Mutating a minibinder against a Hymenobacter PsbP C-terminal domain-containing protein

The starting design is a 64-residue minibinder that lays its first helix across helices and strands of the target, a PsbP C-terminal domain-containing protein from Hymenobacter.

Target: MRYLLRFLILLFLTLPAAAQKYNTALGTAPAGFRWQALPDIKAAMPLPEGWYYKADGQKGATTYFLTRDEIGESGEFQTGASLNVVRKVKAKTGRQAADYAELLMLRTGFGPGQQQLDKTSSVDGPFYKRAVRYREAPSEAEPRVVYQMALANAKTDTLYLLTFESPEKDWAEAWKLGEVMLRELVLDARL

Starting design: RRRSRSRSRRRIRKILEEILKELKYLYNFYDIMSSFFPGDEEIEIILEILEILIKIVKELISKL

Predicted starting complex, target first:
Amino acid sequence: MRYLLRFLILLFLTLPAAAQKYNTALGTAPAGFRWQALPDIKAAMPLPEGWYYKADGQKGATTYFLTRDEIGESGEFQTGASLNVVRKVKAKTGRQAADYAELLMLRTGFGPGQQQLDKTSSVDGPFYKRAVRYREAPSEAEPRVVYQMALANAKTDTLYLLTFESPEKDWAEAWKLGEVMLRELVLDARL
Amino acid sequence: RRRSRSRSRRRIRKILEEILKELKYLYNFYDIMSSFFPGDEEIEIILEILEILIKIVKELISKL
């Protein structure tokens, strides 16, 4: 009896990560969420009820915030997602979008006060995916957990950087929402 | 000789434009890195230095 329950729990925990959704109809938003359009990148992400949305197009990059707390004037927040998009990465930097995804894997979570917790690599359709989760515990500030994912579209040379973060104390509950947001994100593979 | 001076000025301009292109590539690289690693003080300092260098090179080109 107990082994069957533990087997079912392990089976759900070992399910493969959902493929990246793109160029598809949205359908009904997950319960407790509303669809938030990201119009300049032809994308949509579920926004939890009561959360805040802000778009920022400074420095030629497109940046989006979907956060539990209101975003301060300096862009600070405690819990939520950010998405940065850079198009034509090789033309702008001399390096391809996929090179930056690999750089994220090599460098993220190794700074002072940081501890890498896990990482993931996959390819989903045109997207080259790399993700790292790490703990950041600076000596003067509250510990945080950060999930950072790079999606590089090899056909268009577009780079998406998605970050979800919260104080460590809030992570277990916050990630229940963040996991849905990132899993149900719908992109346009022609961007 | 005016030909020699004009040729020298054109060559200097070409070199400066190549330097400017490389500085812009470096700036865009670190700008992406600042988005990946927000709050990194070394990246912010590098971006500030690159902005200054770009301004200096642009000003030098404008005087030719």

The binder's Y25 and N28 sit by target K92, while its F29, I32 and F36 gather around target Y100. Every structure here, like every gain, loss or lack of change, is a computational estimate rather than a measurement.

1. Binder M33 rests on target L103, and F36 on target Y100 and L161, its backbone hydrogen-bonded to Q148. Would M33L/F36W tighten or loosen the predicted grip? Neither, likely, so the starting design remains the baseline. The variant cannot be placed reliably, leaving its contacts unknown.

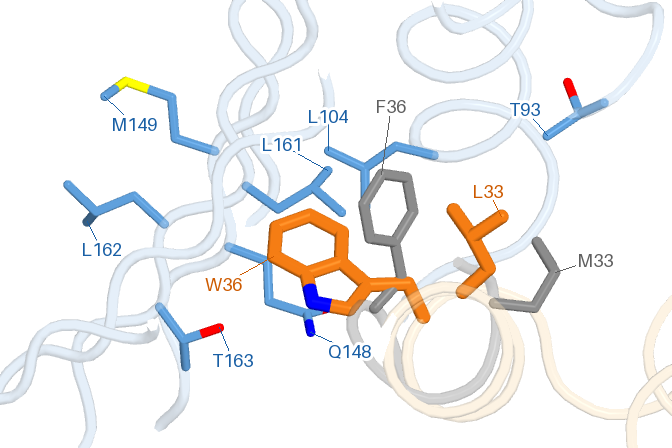
M33L/F36W, with old side chains gray, new ones orange and target residues blue, including L104, Q148 and L161. Here and below, any dashes link polar atoms that lie close in one sampled model; the description keeps to bonds found in a majority of the models.

2. Binder K24 grazes target K92, while N28 lies against it and hydrogen-bonds to its backbone. Could you tell me whether K24L/N28S is likely to hurt the interaction? Yes, it is predicted to. The pose is uncertain, but serine may be too short to keep that bond.

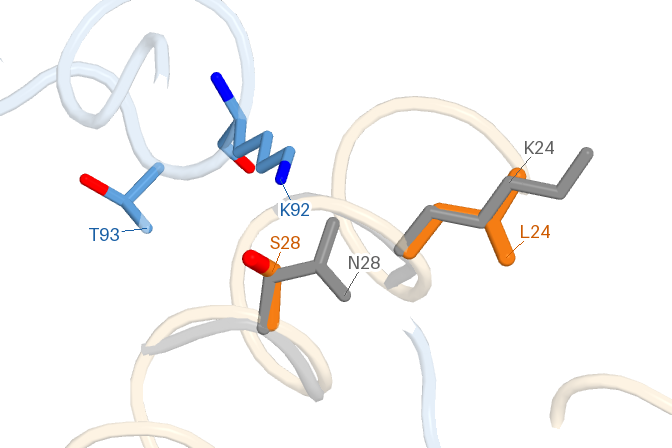
K24L/N28S laid onto the earlier pose, beside target K92 and T93.

3. Binder K21 has no steady partner, and M33 touches target L103. What is the expected outcome of K21I/M33L? Probably diminished binding. No dependable contacts emerge to explain the loss or assign it to either mutation.

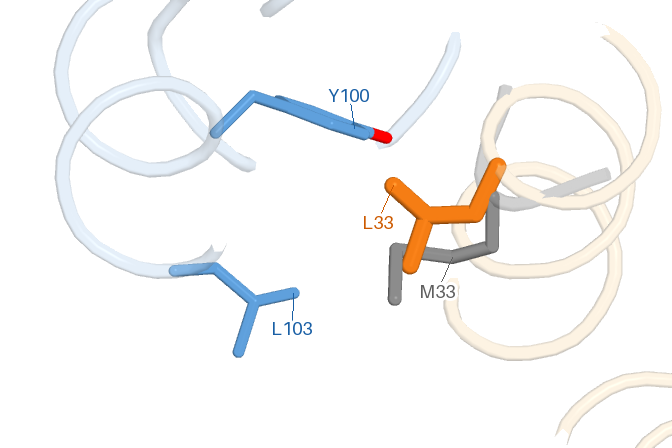
M33L beside target Y100 and L103.

4. Binder M33 and S35 meet target L103 and N84, respectively. How would you summarise the consequence of M33E/S35E? Reduced predicted binding. The placement is unresolved, though burying carboxylates against a largely nonpolar surface would plausibly be costly.

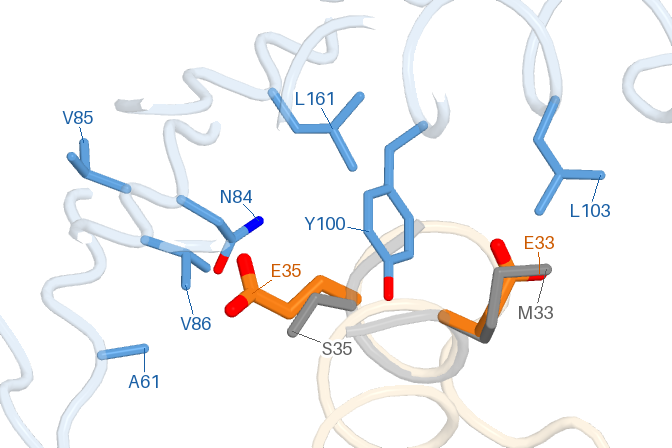
M33E/S35E laid onto the earlier pose, near target N84, Y100 and L103.

5. Binder F36 sits against target Y100 and L161, while F37, in the following loop, brushes target R107 and T108. Is F36Y/F37Q predicted to bind more tightly than the baseline? No, more weakly. Its contacts are uncertain, but both mutations add polarity, which may suit this patch poorly.

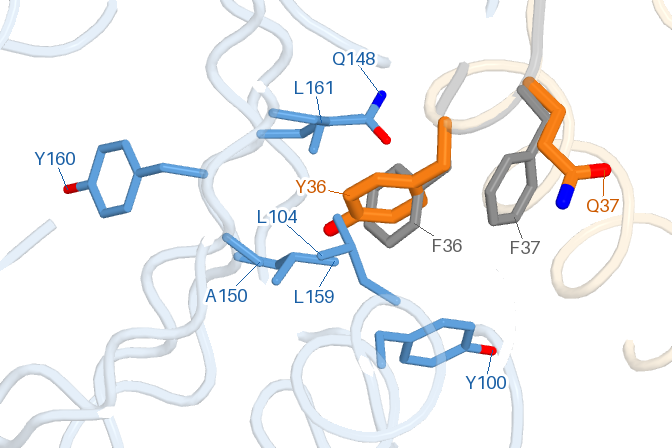
F36Y/F37Q laid onto the earlier pose, near target Y100, Q148 and L161.

6. Binder F29 leans on target R95 and Y100, and F36 on target Y100 and L161. Would F29W/F36L tighten or loosen the modelled grip? Loosen it. No clear pose emerges; enlarging one ring while removing the other may spoil the fit around target Y100.

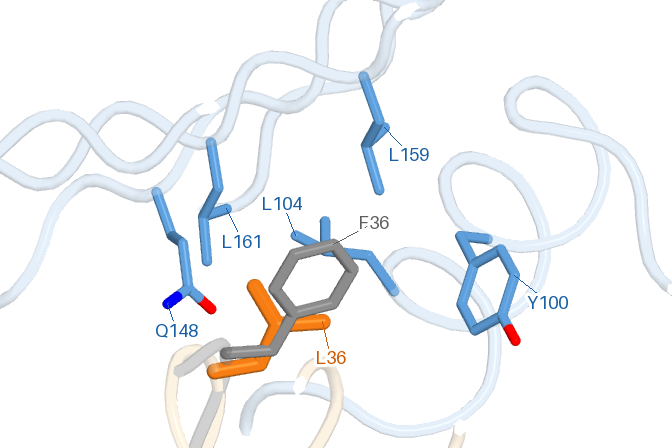
F36L laid onto the earlier pose, near target Y100, L104 and L161.

7. Binder K24 only skims target K92, and M33 contacts target L103. Is K24E/M33I likely to hurt the interaction? No, the predicted interaction stays about the same, and the baseline stands. The new contacts are unclear, though isoleucine may preserve enough of methionine's nonpolar character.

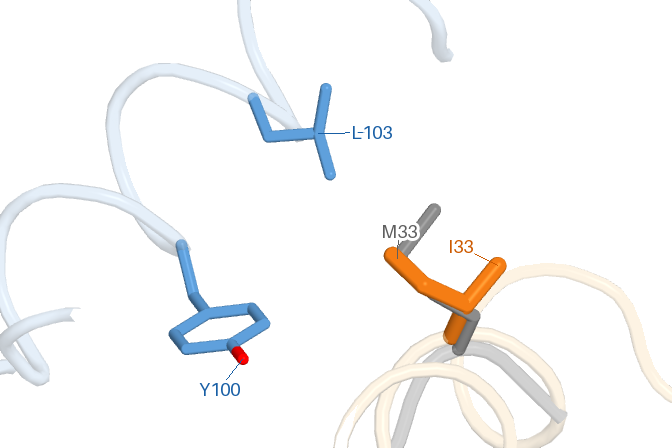
M33I beside target Y100 and L103.

8. Binder F29 and F36 both press against target Y100. What is the expected outcome of F29L/F36H? Probably diminished binding. Without a trustworthy pose, we can only suspect that the smaller leucine, the more polar histidine, or both, replace phenylalanine poorly.

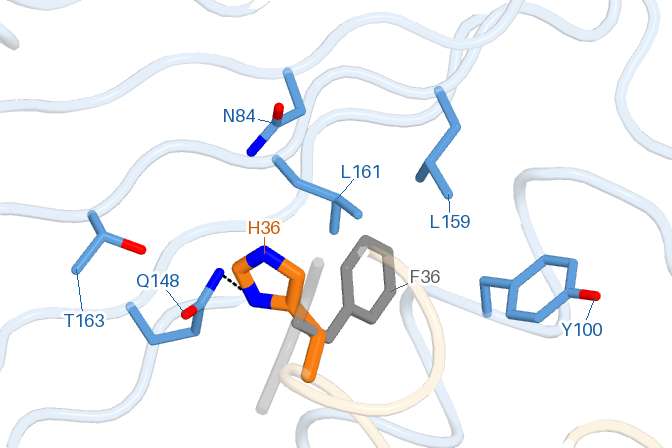
F36H among target Y100, Q148 and L161.

9. Binder D31 makes no lasting contact, and S35 touches target N84. How would you sum up D31W/S35H? Binding is predicted to fall. The geometry is unsettled, but these bulky rings might crowd the helix against the target.

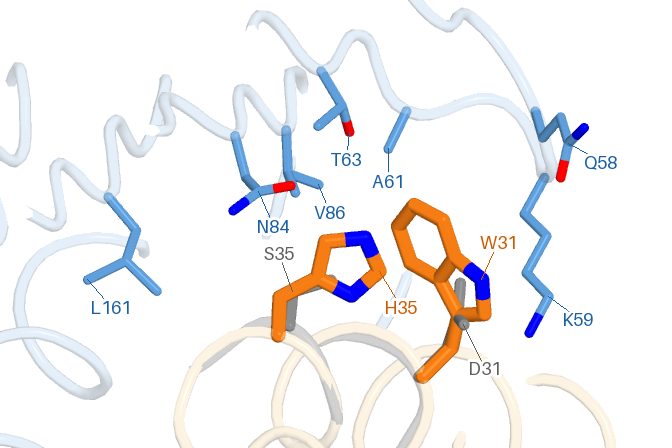
D31W/S35H laid onto the earlier pose, near target K59, N84 and V86.

10. Binder K24 lightly touches target K92, as F37 does target R107 and T108. Is K24R/F37V expected to bind more tightly than the baseline? No, predicted binding is weaker. Arginine keeps the charge, so the lost ring is a tempting explanation, but no firm pose or single mutation confirms it.

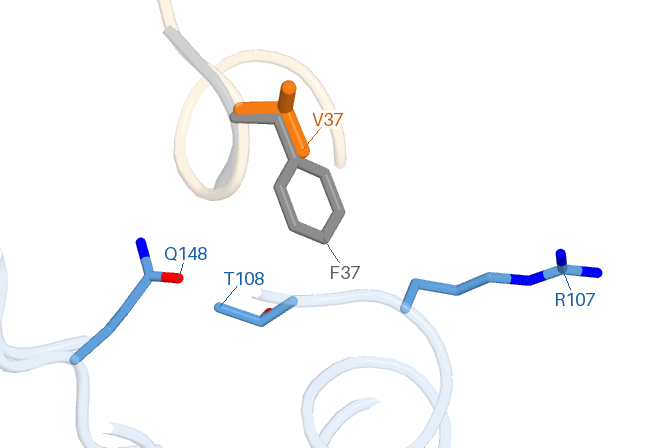
F37V laid onto the earlier pose, near target R107, T108 and Q148.

11. Binder Y25 lies over target K92 and T93, and N28 hydrogen-bonds to that lysine's backbone. Would Y25L/N28Y tighten or loosen the computed grip? Loosen it. The new contacts cannot be established, although losing the asparagine's bond could contribute.

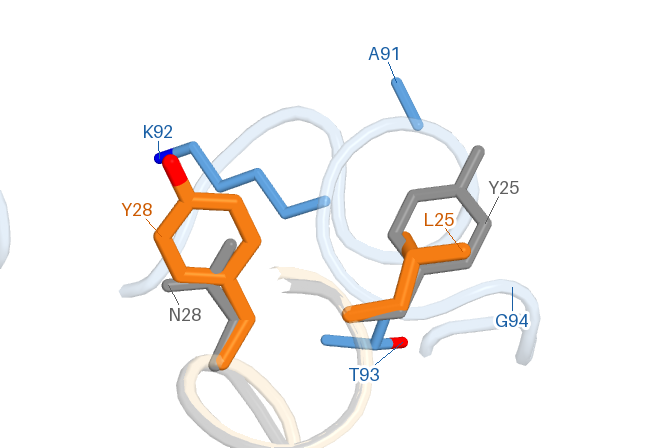
Y25L/N28Y laid onto the earlier pose, beside target K92 and T93.

12. Binder Y27 has no stable contact, whereas I32 nestles against target V86 and Y100. Could you say whether Y27W/I32F is likely to hurt the interaction? Yes, the prediction is that it does. The pose is doubtful; phenylalanine may be too large for isoleucine's space.

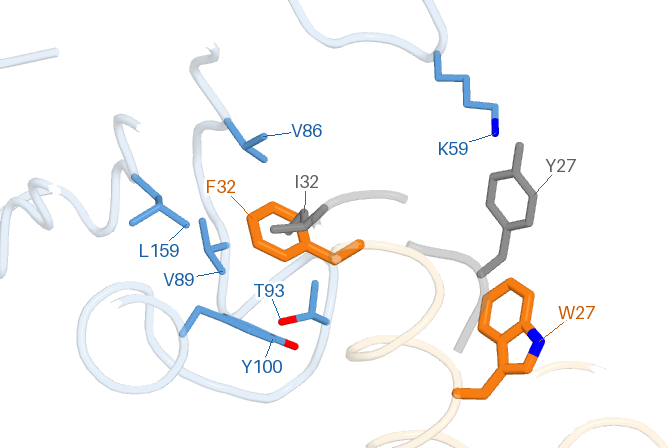
Y27W/I32F with target K59, V86 and Y100.

13. Binder S35 sits against N84, on a target strand. What is the expected outcome of S35L alone? Probably improved binding, and this design becomes the baseline. L35 still meets target N84. Leucine offers more nonpolar surface and favors a helix more than serine does, and either property could help.

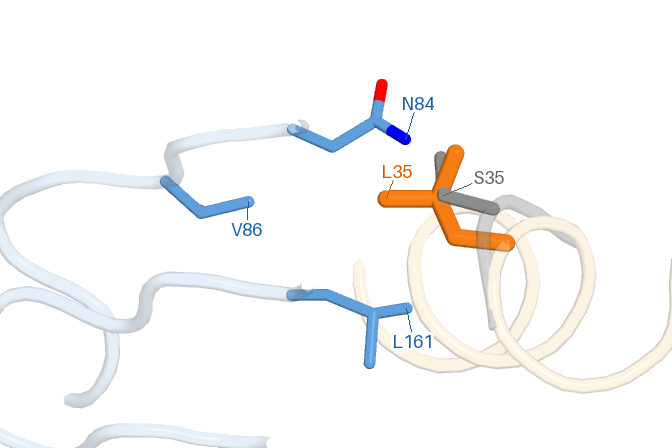
S35L beside target N84, V86 and L161.

14. Binder N28 hydrogen-bonds to the backbone of target K92, and F29 now touches target R95, Y100 and L103. How would you summarise N28P/F29Q? Greatly reduced predicted binding. No reliable pose remains. Proline tends to disrupt helices and glutamine removes an aromatic face, so both shape and packing may suffer.

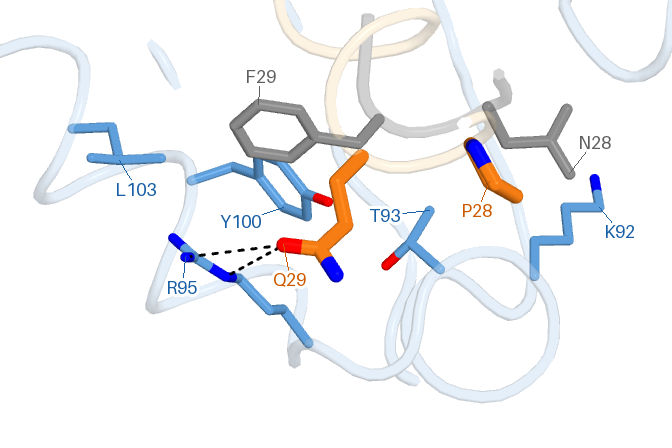
N28P/F29Q near target K92, R95, Y100 and L103.

15. Binder Y25 covers target K92, T93 and G94, while F36 contacts target Y100, L104 and L161. Is Y25K/F36W predicted to bind more tightly than the baseline? Yes, far more tightly, and both mutations carry forward. K25 touches only target T93. W36 spreads across target L104, M105, Q148, M149, A150 and L161, hydrogen-bonding to T108 and Q148, the latter also through its backbone. Binder M33 shifts from target L103 to L104, and binder L35 gains target L161. The larger indole plausibly fills the space between helix and strands, but cannot take sole credit: F36W brought no gain alongside M33L in the starting design.

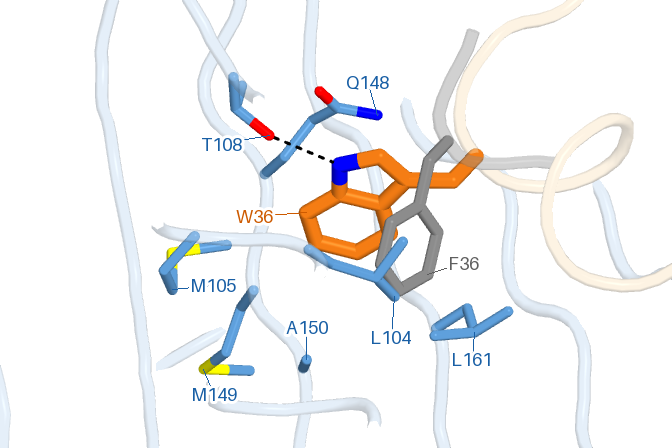
F36W among target L104, M105, T108, Q148 and L161.

16. Binder D31 still lacks a steady partner, and M33 rests on target L104. Would D31A/M33L tighten or loosen the predicted grip? Tighten it, and both join the baseline. A31 stays free of steady contact, while L33 lies against target Y100, and both L33 and binder F29 gain backbone hydrogen bonds to it. The helix may sit better, or alanine may stabilise it. M33L gave no gain in earlier pairings, so any benefit from it probably depends on context.

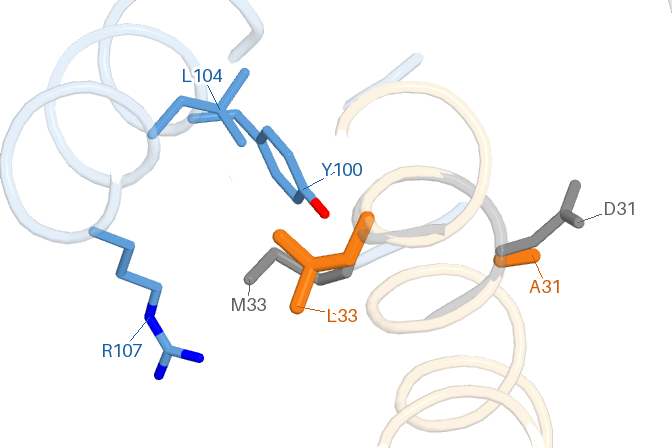
D31A/M33L with target Y100, L104 and R107.

17. Binder L35 fits against target N84 and L161. Is L35M likely to hurt the interaction? Yes, predicted binding drops sharply. M35 hardly reaches target N84, and the binder adopts a different pose. Since both side chains are nonpolar, leucine's branched shape seems to matter.

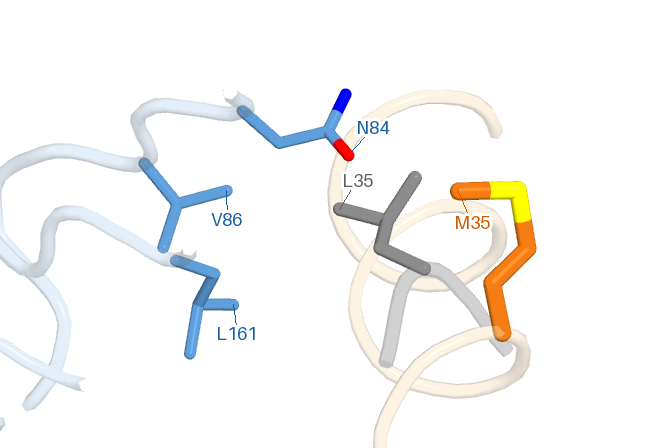
L35M beside target N84, V86 and L161.

18. Binder F37 now rests on target R107 and T108. What is the expected outcome of F37E? Probably unchanged binding, so the baseline keeps F37. E37 forms a salt bridge with target R107, while binder L33 trades its packing against target Y100 for R107. The charge pair may roughly repay the lost packing.

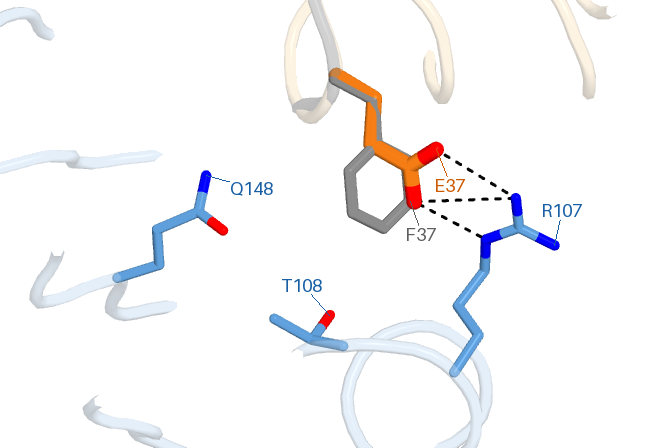
F37E beside target R107, T108 and Q148.

The best design overall is Y25K/D31A/M33L/S35L/F36W, predicted to bind far better than the start, with a confidently modelled interface.

Final design: RRRSRSRSRRRIRKILEEILKELKKLYNFYAILSLWFPGDEEIEIILEILEILIKIVKELISKL

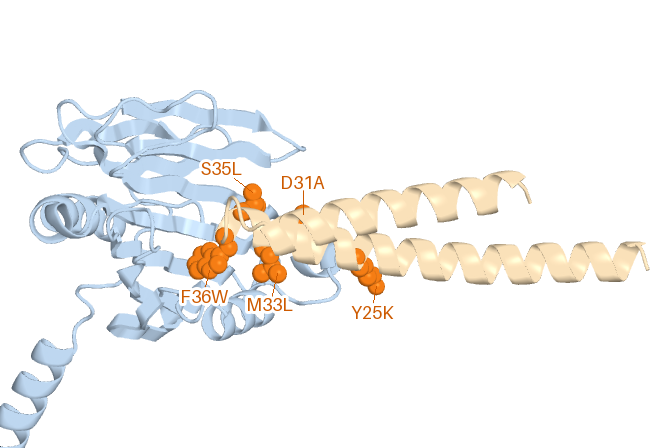
The final complex, with the target pale blue, the binder pale orange and side chains that differ from the start as orange spheres.

What, then, does this target want? The predictions favor an intact helix with a largely nonpolar face. Binder position 35 prefers leucine to serine or methionine, against target N84 and L161. Tryptophan at 36 reaches between the target's helix and strands and hydrogen-bonds to T108, although its gain comes together with binder K25. Around target Y100, the favored binder has phenylalanine at 29 and aliphatic side chains at 32 and 33, while its N28 holds the backbone of target K92. Binder position 37 accepts phenylalanine or glutamate beside target R107.

The predictions argue against methionine at binder position 35 and, less certainly because the mutations come in pairs, against proline within the helix, acidic residues at 33 and 35, a bulky ring at 32, and replacing N28 or F29.